The starting design was a 92-residue helical minibinder, modelled with its third and fourth helices against a periplasmic protein from Sulfurospirillum.

Target sequence: MKILLILLLTLCLYADHDGKKEHHLSKDLSYLELTSEQKEVAKSIIKQFRVDIKAFREFKGKMEDQKEALLTHEVLNEEDLQKINQAISQKSSAIESHFLLQMHNLLTPEQRQKFAHNLEEWEVE

Starting binder sequence: GLEEVFQAALAQIDQKIAQYKKADPAKHQAFKDAKAAVSRYREQARAMGPNPTKKQRYAIVYQAEELDTVLLDQDNEEGQRILNRIVAELKQ

A model of the two together, with the target as the first chain:
Amino acid sequence: MKILLILLLTLCLYADHDGKKEHHLSKDLSYLELTSEQKEVAKSIIKQFRVDIKAFREFKGKMEDQKEALLTHEVLNEEDLQKINQAISQKSSAIESHFLLQMHNLLTPEQRQKFAHNLEEWEVE
Amino acid sequence: GLEEVFQAALAQIDQKIAQYKKADPAKHQAFKDAKAAVSRYREQARAMGPNPTKKQRYAIVYQAEELDTVLLDQDNEEGQRILNRIVAELKQ
């Protein structure tokens, strides 16, 4: 029993070392080697980003409900669907752009290069 | 699979709880709280069955994002790494 647990822990440690380039490490900012001052600002930026995403997910849910209702109508107007999709896209883009600008202002040029390789982990859905 | 990732994560958390019990009371409490949260995620994952939908998996991912914010505030990079493995598996 202990040997199996040790093997599982060993496998996780090896995967962690090899998996730093994968998406599952995005929320861990250790690869940026932030200063203490940068770290405090980054925490504030990420906390606001998560507040904004939580509100966006609520908004998006309501927009999807509206699309579902439209699909039950006898006549479906493409413009009505486009307005809903545009509202979703506008909010997600604004949240992402604001976050990325704040991070860009915080990071040094070297840190920005490292951050850019992980952009997919910060996409707003 | 996902159950094996949860088992490994909880074993690592238990190891950290023991490591910090007398050495660092703040980290000890942080990992105890993380254990409670991750245990709840594991029970939710078990309830999803063998082929969970993306919506089911992401309901857990969103909860894990809130735990990650707590771990970030605590400067608990070890906790964040453990949690990221669970999140990565849920997102597949």

Helix 3 of the binder followed a basic stretch of target helix, where its Glu65, Glu66, Asp68 and Asp73 formed salt bridges with the target's Arg57, Lys54, Arg50 and Lys47, respectively. Binder Leu72 rested against target Lys43 and Ile46, while helix 4 lay beside the target's Leu25, Lys27 and Asp28. All structures were predicted, and every binding outcome was computed from their interfaces rather than measured.

The binder mutation Q12N was predicted to be neutral for binding relative to the starting design. Gln12, in helix 1, had only grazed target Leu13, and the shorter asparagine kept no stable contact. Although the pose shifted, there was apparently little to lose here.

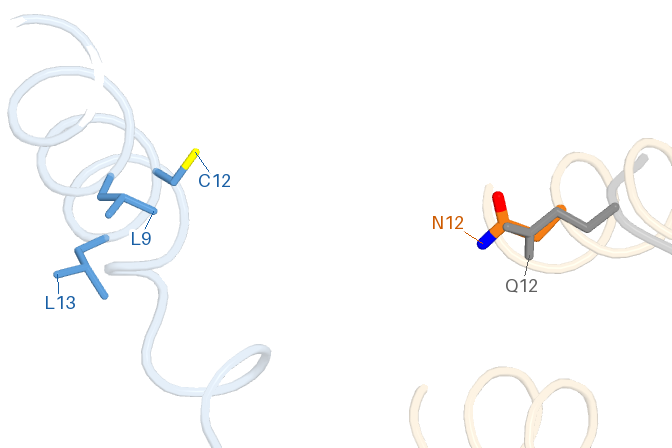
Q12N near target Leu9, Cys12 and Leu13, with the old side chain in gray, the new one in orange and target residues in blue. Each close-up shows one of several predicted models, with close polar atoms joined by dashes; the description keeps to bonds found in a majority of the models.

Introducing E66K was expected to weaken binding. The helix 3 glutamate had paired with target Lys54, whereas lysine found no lasting partner. New contacts from helix 4 to target Asp28 and Ser30 evidently did not offset the lost salt bridge and the placement of a positive charge by a basic surface.

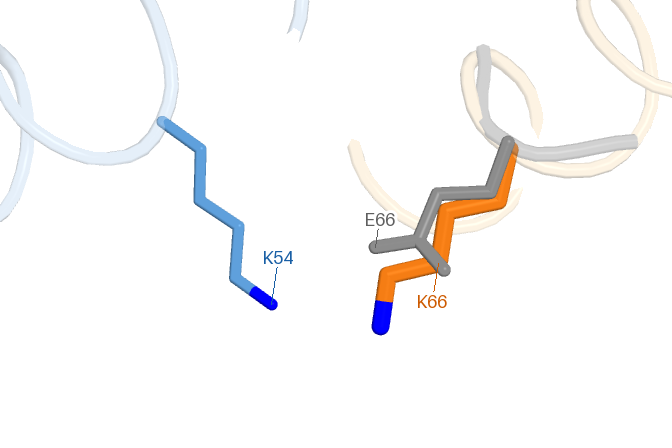
E66K beside target Lys54.

E77Y was predicted to bind more tightly and became the running best. In helix 4, Glu77 had sat close to the like charge of target Asp28. Tyrosine instead lay against Asp28 and Ser30 and hydrogen-bonded to target Lys39; the pose shifted, and binder Gln80 also met Asp28. The gain plausibly came from replacing repulsion with a neutral ring bearing a hydroxyl.

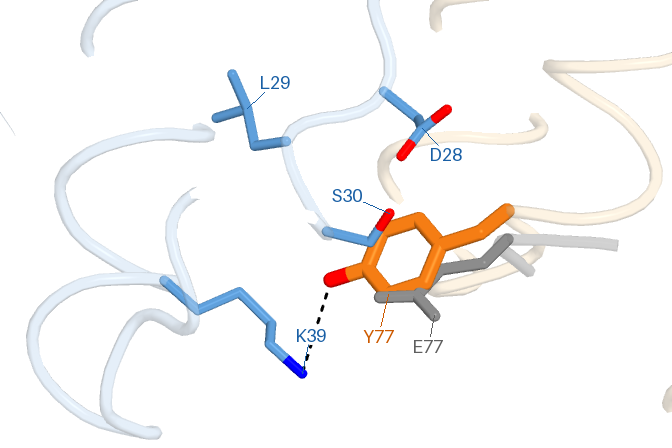
E77Y with target Asp28, Leu29, Ser30 and Lys39.

Relative to this running best, T69W was modelled as detrimental. Thr69, in helix 3, had hydrogen-bonded to target Arg50, whereas tryptophan spread across the target's Lys27, Ile46, Phe49, Arg50 and Trp122. Binder Asp68 lost its salt bridge to Arg50, which paired with Glu66 instead, and binder Asp73 no longer lay against target Lys47. The large ring seemed to gain surface at its neighbours' expense.

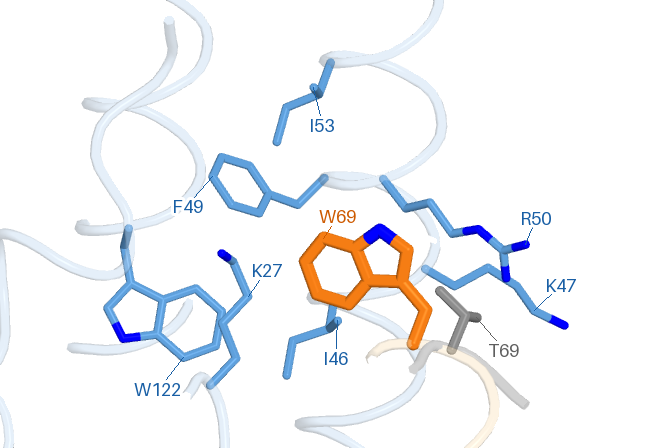
T69W among target Lys27, Ile46, Phe49, Arg50 and Trp122.

With E66D, predicted binding improved, and the mutation joined E77Y in the running best. Aspartate kept the salt bridge to target Lys54 with a side chain one methylene shorter. Elsewhere, binder Thr69 met target Lys47, and binder Lys91 gained a salt bridge to target Glu125. The shorter link may have seated the binder more favourably.

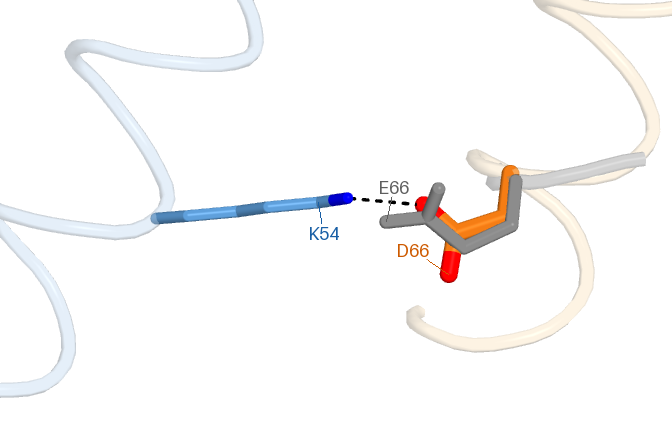
E66D beside target Lys54.

The A34L mutant was computationally indistinguishable from the running best. Neither alanine nor leucine at this helix 2 position made steady contact with the target. Binder Asn84 lost a hydrogen bond to the backbone of target Leu25, at no evident cost.

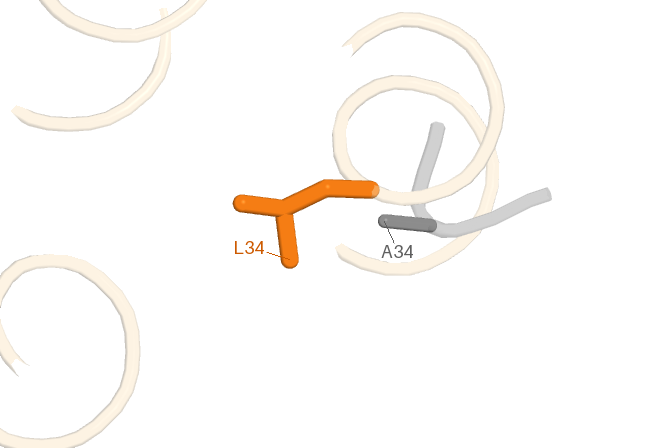
A34L, with no target residue close enough to be drawn.

N84S was predicted to benefit binding and was carried forward with E77Y and E66D. In helix 4, Asn84 had touched target Leu25 and hydrogen-bonded to its backbone; serine instead sat against target Ser26. The contacts alone did not explain the gain, although a smaller side chain may have fitted more easily beside this target loop.

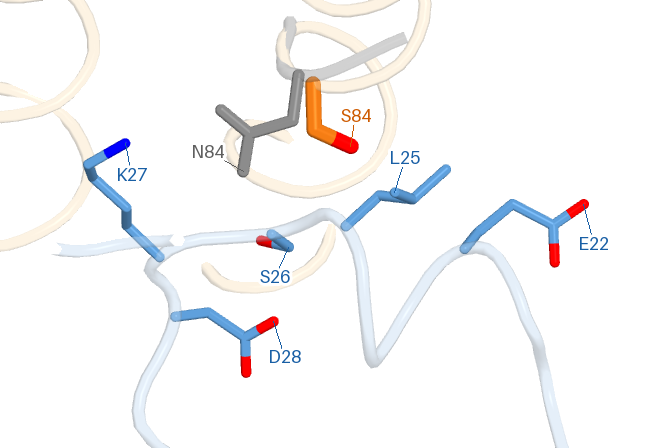
N84S near target Leu25, Ser26, Lys27 and Asp28.

When E65V was introduced, modelled binding weakened. Valine touched target Arg50 but could not reproduce the salt bridge from this helix 3 position to target Arg57. New contacts elsewhere, including a hydrogen bond from binder Tyr58 to target Glu125, apparently did not make up for the missing charge pair.

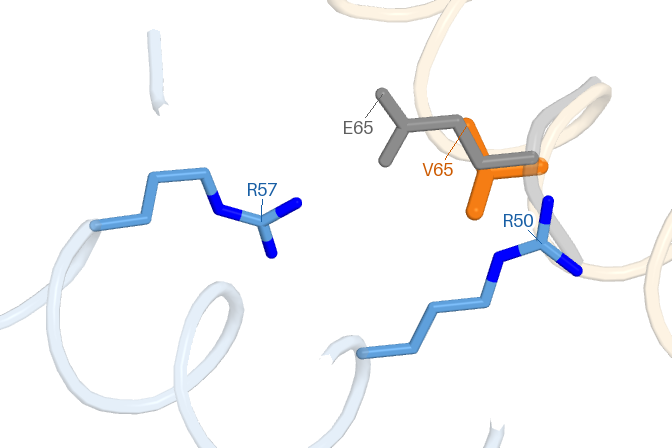
E65V with target Arg50 and Arg57.

L72K was predicted to bind far more loosely than the running best. Leu72 had rested against target Ile46 and Lys43, and the lysine mutant could not be placed reliably on the target, leaving its contacts unknown. A positive charge would probably be poorly accommodated between a hydrophobic side chain and another lysine.

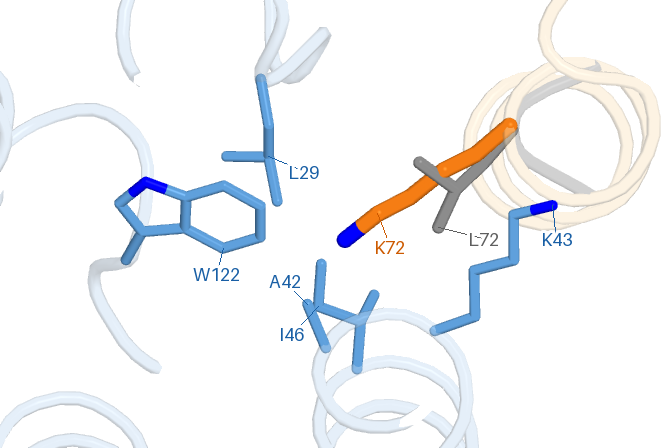
L72K laid onto the earlier design's pose, near target Leu29, Ala42, Lys43, Ile46 and Trp122.

K91A was computed to be strongly detrimental. Lys91, near the end of helix 4, had formed a salt bridge with target Glu125 despite lying close to target Lys27. Alanine made no stable contact, and binder Tyr77 lost its hydrogen bond to target Lys39, although binder Leu72 gained contact with target Leu29. The attraction to Glu125 appeared to matter more than the nearby repulsion.

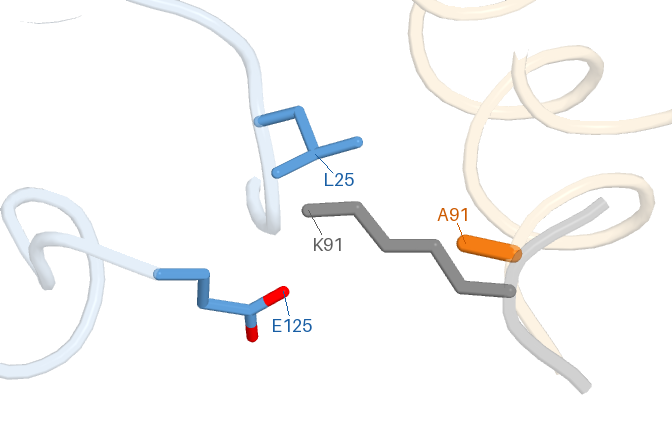
K91A near target Leu25 and Glu125.

Introducing Y62F left predicted binding about the same. Both rings lay against target Arg57 from helix 3, suggesting that the tyrosine hydroxyl contributed little. The running best kept tyrosine.

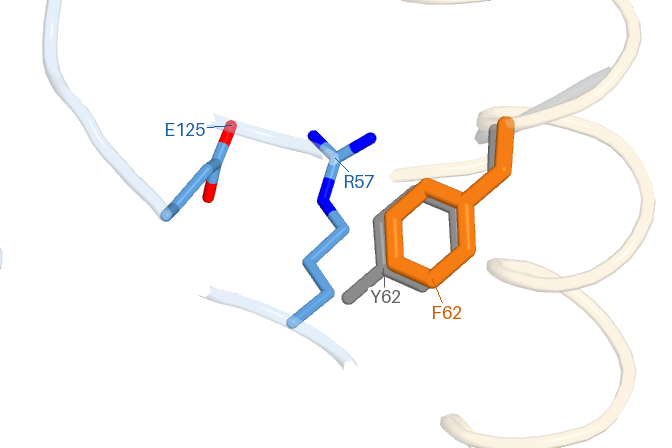
Y62F with target Arg57 and Glu125.

The K91L mutant was modelled as much looser than the running best. Leucine gave up the salt bridge to target Glu125 and only brushed target His24. The pose shifted, and binder Ser84 lost contact with target Ser26. A longer aliphatic side chain thus seemed no better than alanine as a substitute for the charge.

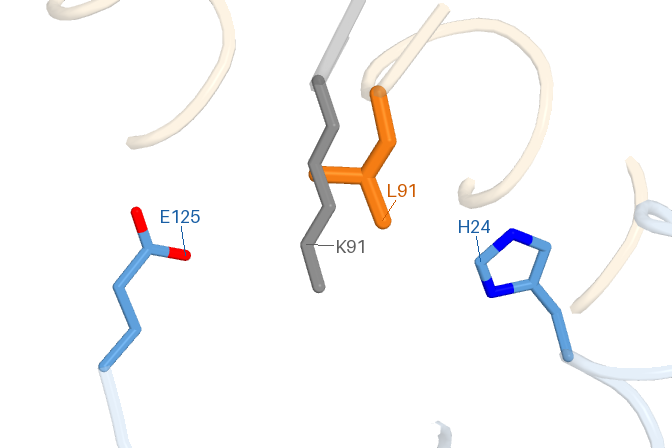
K91L near target His24 and Glu125.

D66F was predicted to be highly detrimental to binding. Phenylalanine removed the salt bridge to target Lys54 without finding a steady contact of its own, and binder Asp73 lay less closely against target Lys47. As with lysine, the missing carboxylate was the likely cause.

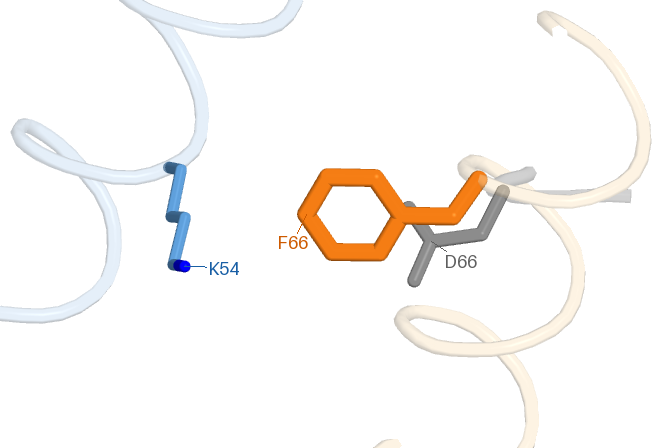
D66F beside target Lys54.

With K91Y, binding was expected to weaken sharply. Tyrosine settled against target His24, but the salt bridge to target Glu125 was gone. Small, aliphatic and aromatic replacements had all fared much worse, which pointed to the positive charge as the useful feature of Lys91.

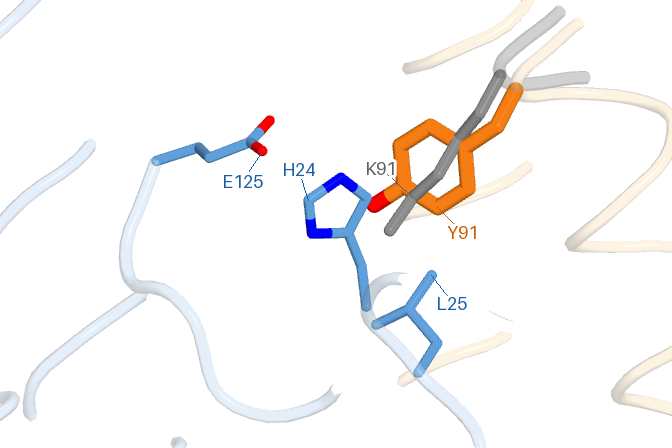
K91Y with target His24, Leu25 and Glu125.

S84R was predicted to be far looser than the running best. Arginine kept the contact that serine had made with target Ser26 and added a hydrogen bond to it, but binder Leu72 lost contact with target Lys43. Bulk beside the loop may have disturbed the seating of helix 3, consistent with the earlier preference for serine over asparagine.

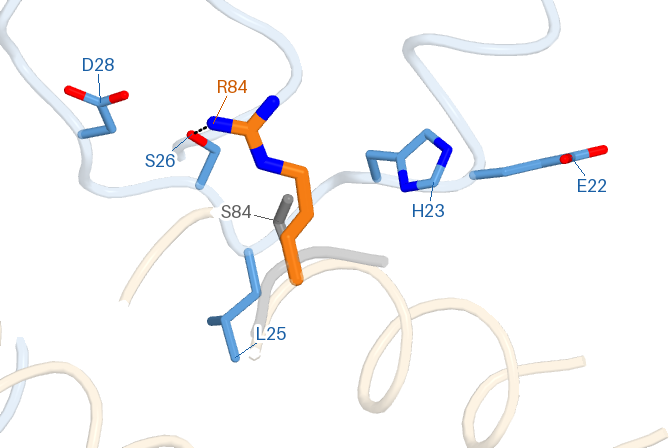
S84R near target Glu22, His23, Leu25, Ser26 and Asp28.

D73E was neutral for predicted binding and was not retained. Like aspartate, glutamate at this helix 3 position formed a salt bridge with target Lys47 and a backbone hydrogen bond with target Lys43, though it no longer nestled against Lys47. Either acid appeared to serve.

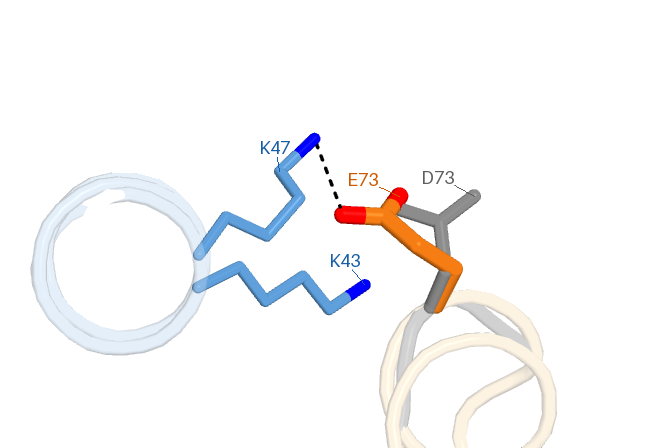
D73E with target Lys43 and Lys47, the old binder laid onto the new pose.

Introducing D66Q weakened binding in the model. Glutamine, polar but uncharged, kept no stable contact with target Lys54. Only the acids tested at this position had held that lysine, suggesting that hydrogen-bonding capacity could not replace a negative charge.

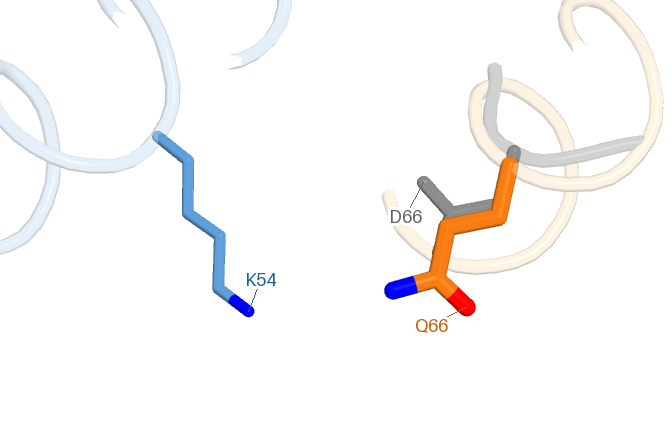
D66Q beside target Lys54.

The Q80E mutant was predicted to bind much more weakly. Gln80, in helix 4, had lain against target Asp28, whereas glutamate only skimmed the target's Lys27 and Arg50. The pose shifted, with binder Asp73 losing its backbone hydrogen bond to target Lys43 and its close fit against Lys47, and binder Tyr77 leaving target Ser30. Repulsion from Asp28 was a likely cause, since the mutation added charge with little change in size.

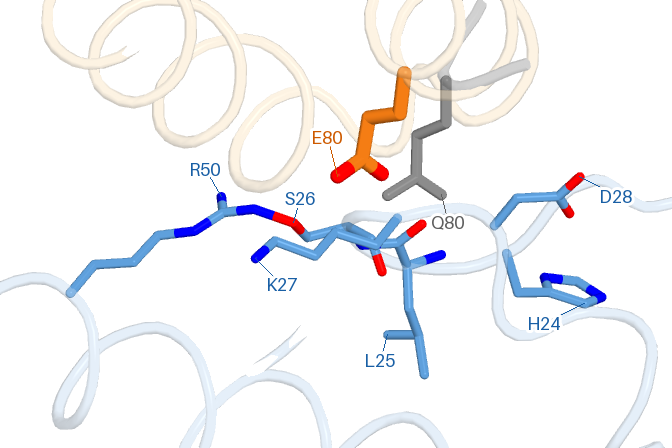
Q80E near target Lys27, Asp28 and Arg50.

D68R was computed to be severely detrimental. Asp68, in helix 3, had lain against target Arg50 and formed a salt bridge with it. No dependable arrangement of the mutant complex emerged, but the charge reversal presumably turned that attraction into repulsion.

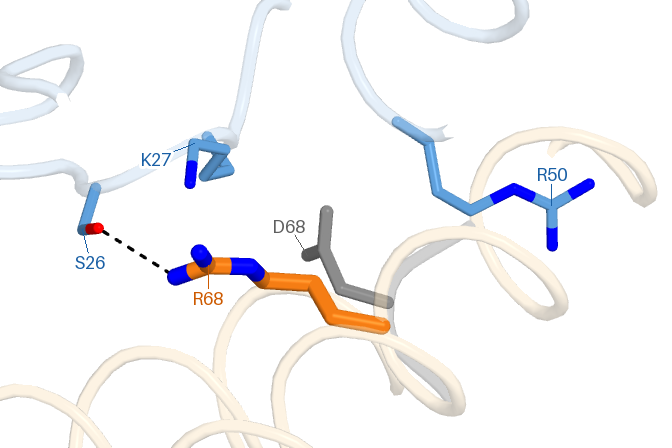
D68R laid onto the earlier design's pose, near target Ser26, Lys27 and Arg50.

The best design overall combined E66D/E77Y/N84S. It was predicted to bind far better than the starting design, and its interface was modelled with confidence.

Final binder sequence: GLEEVFQAALAQIDQKIAQYKKADPAKHQAFKDAKAAVSRYREQARAMGPNPTKKQRYAIVYQAEDLDTVLLDQDNYEGQRILSRIVAELKQ

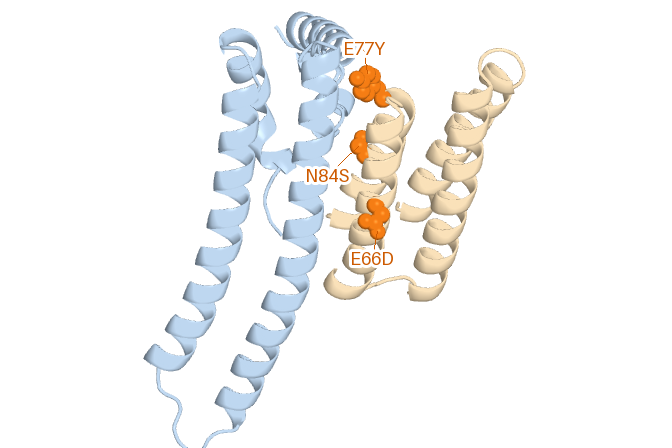
The final complex, with the target in pale blue, the binder in pale orange and the side chains that differ from the start as orange spheres.

Taken together, the predictions favoured an acidic helix 3 facing the target's basic helix, with binder Glu65 against Arg57, Asp66 against Lys54, Asp68 against Arg50 and either acid at position 73 against Lys47. Among these, they favoured hydrophobic Leu72 by target Ile46 and the small, polar Thr69 by target Arg50, and accepted tyrosine or phenylalanine at position 62. In helix 4, they favoured uncharged Tyr77 and Gln80 by target Asp28, a small serine at position 84 by target Ser26, and positively charged Lys91 by target Glu125. Binder Asp75, Arg81 and Arg85 also formed salt bridges, with target Lys43, Asp28 and Glu22 respectively, but were not varied. The changes to avoid, by these predictions, were removing or reversing the tested charge pairs, putting lysine at position 72, placing an acid beside target Asp28, and adding bulk at positions 69 or 84, even where it brought new contacts.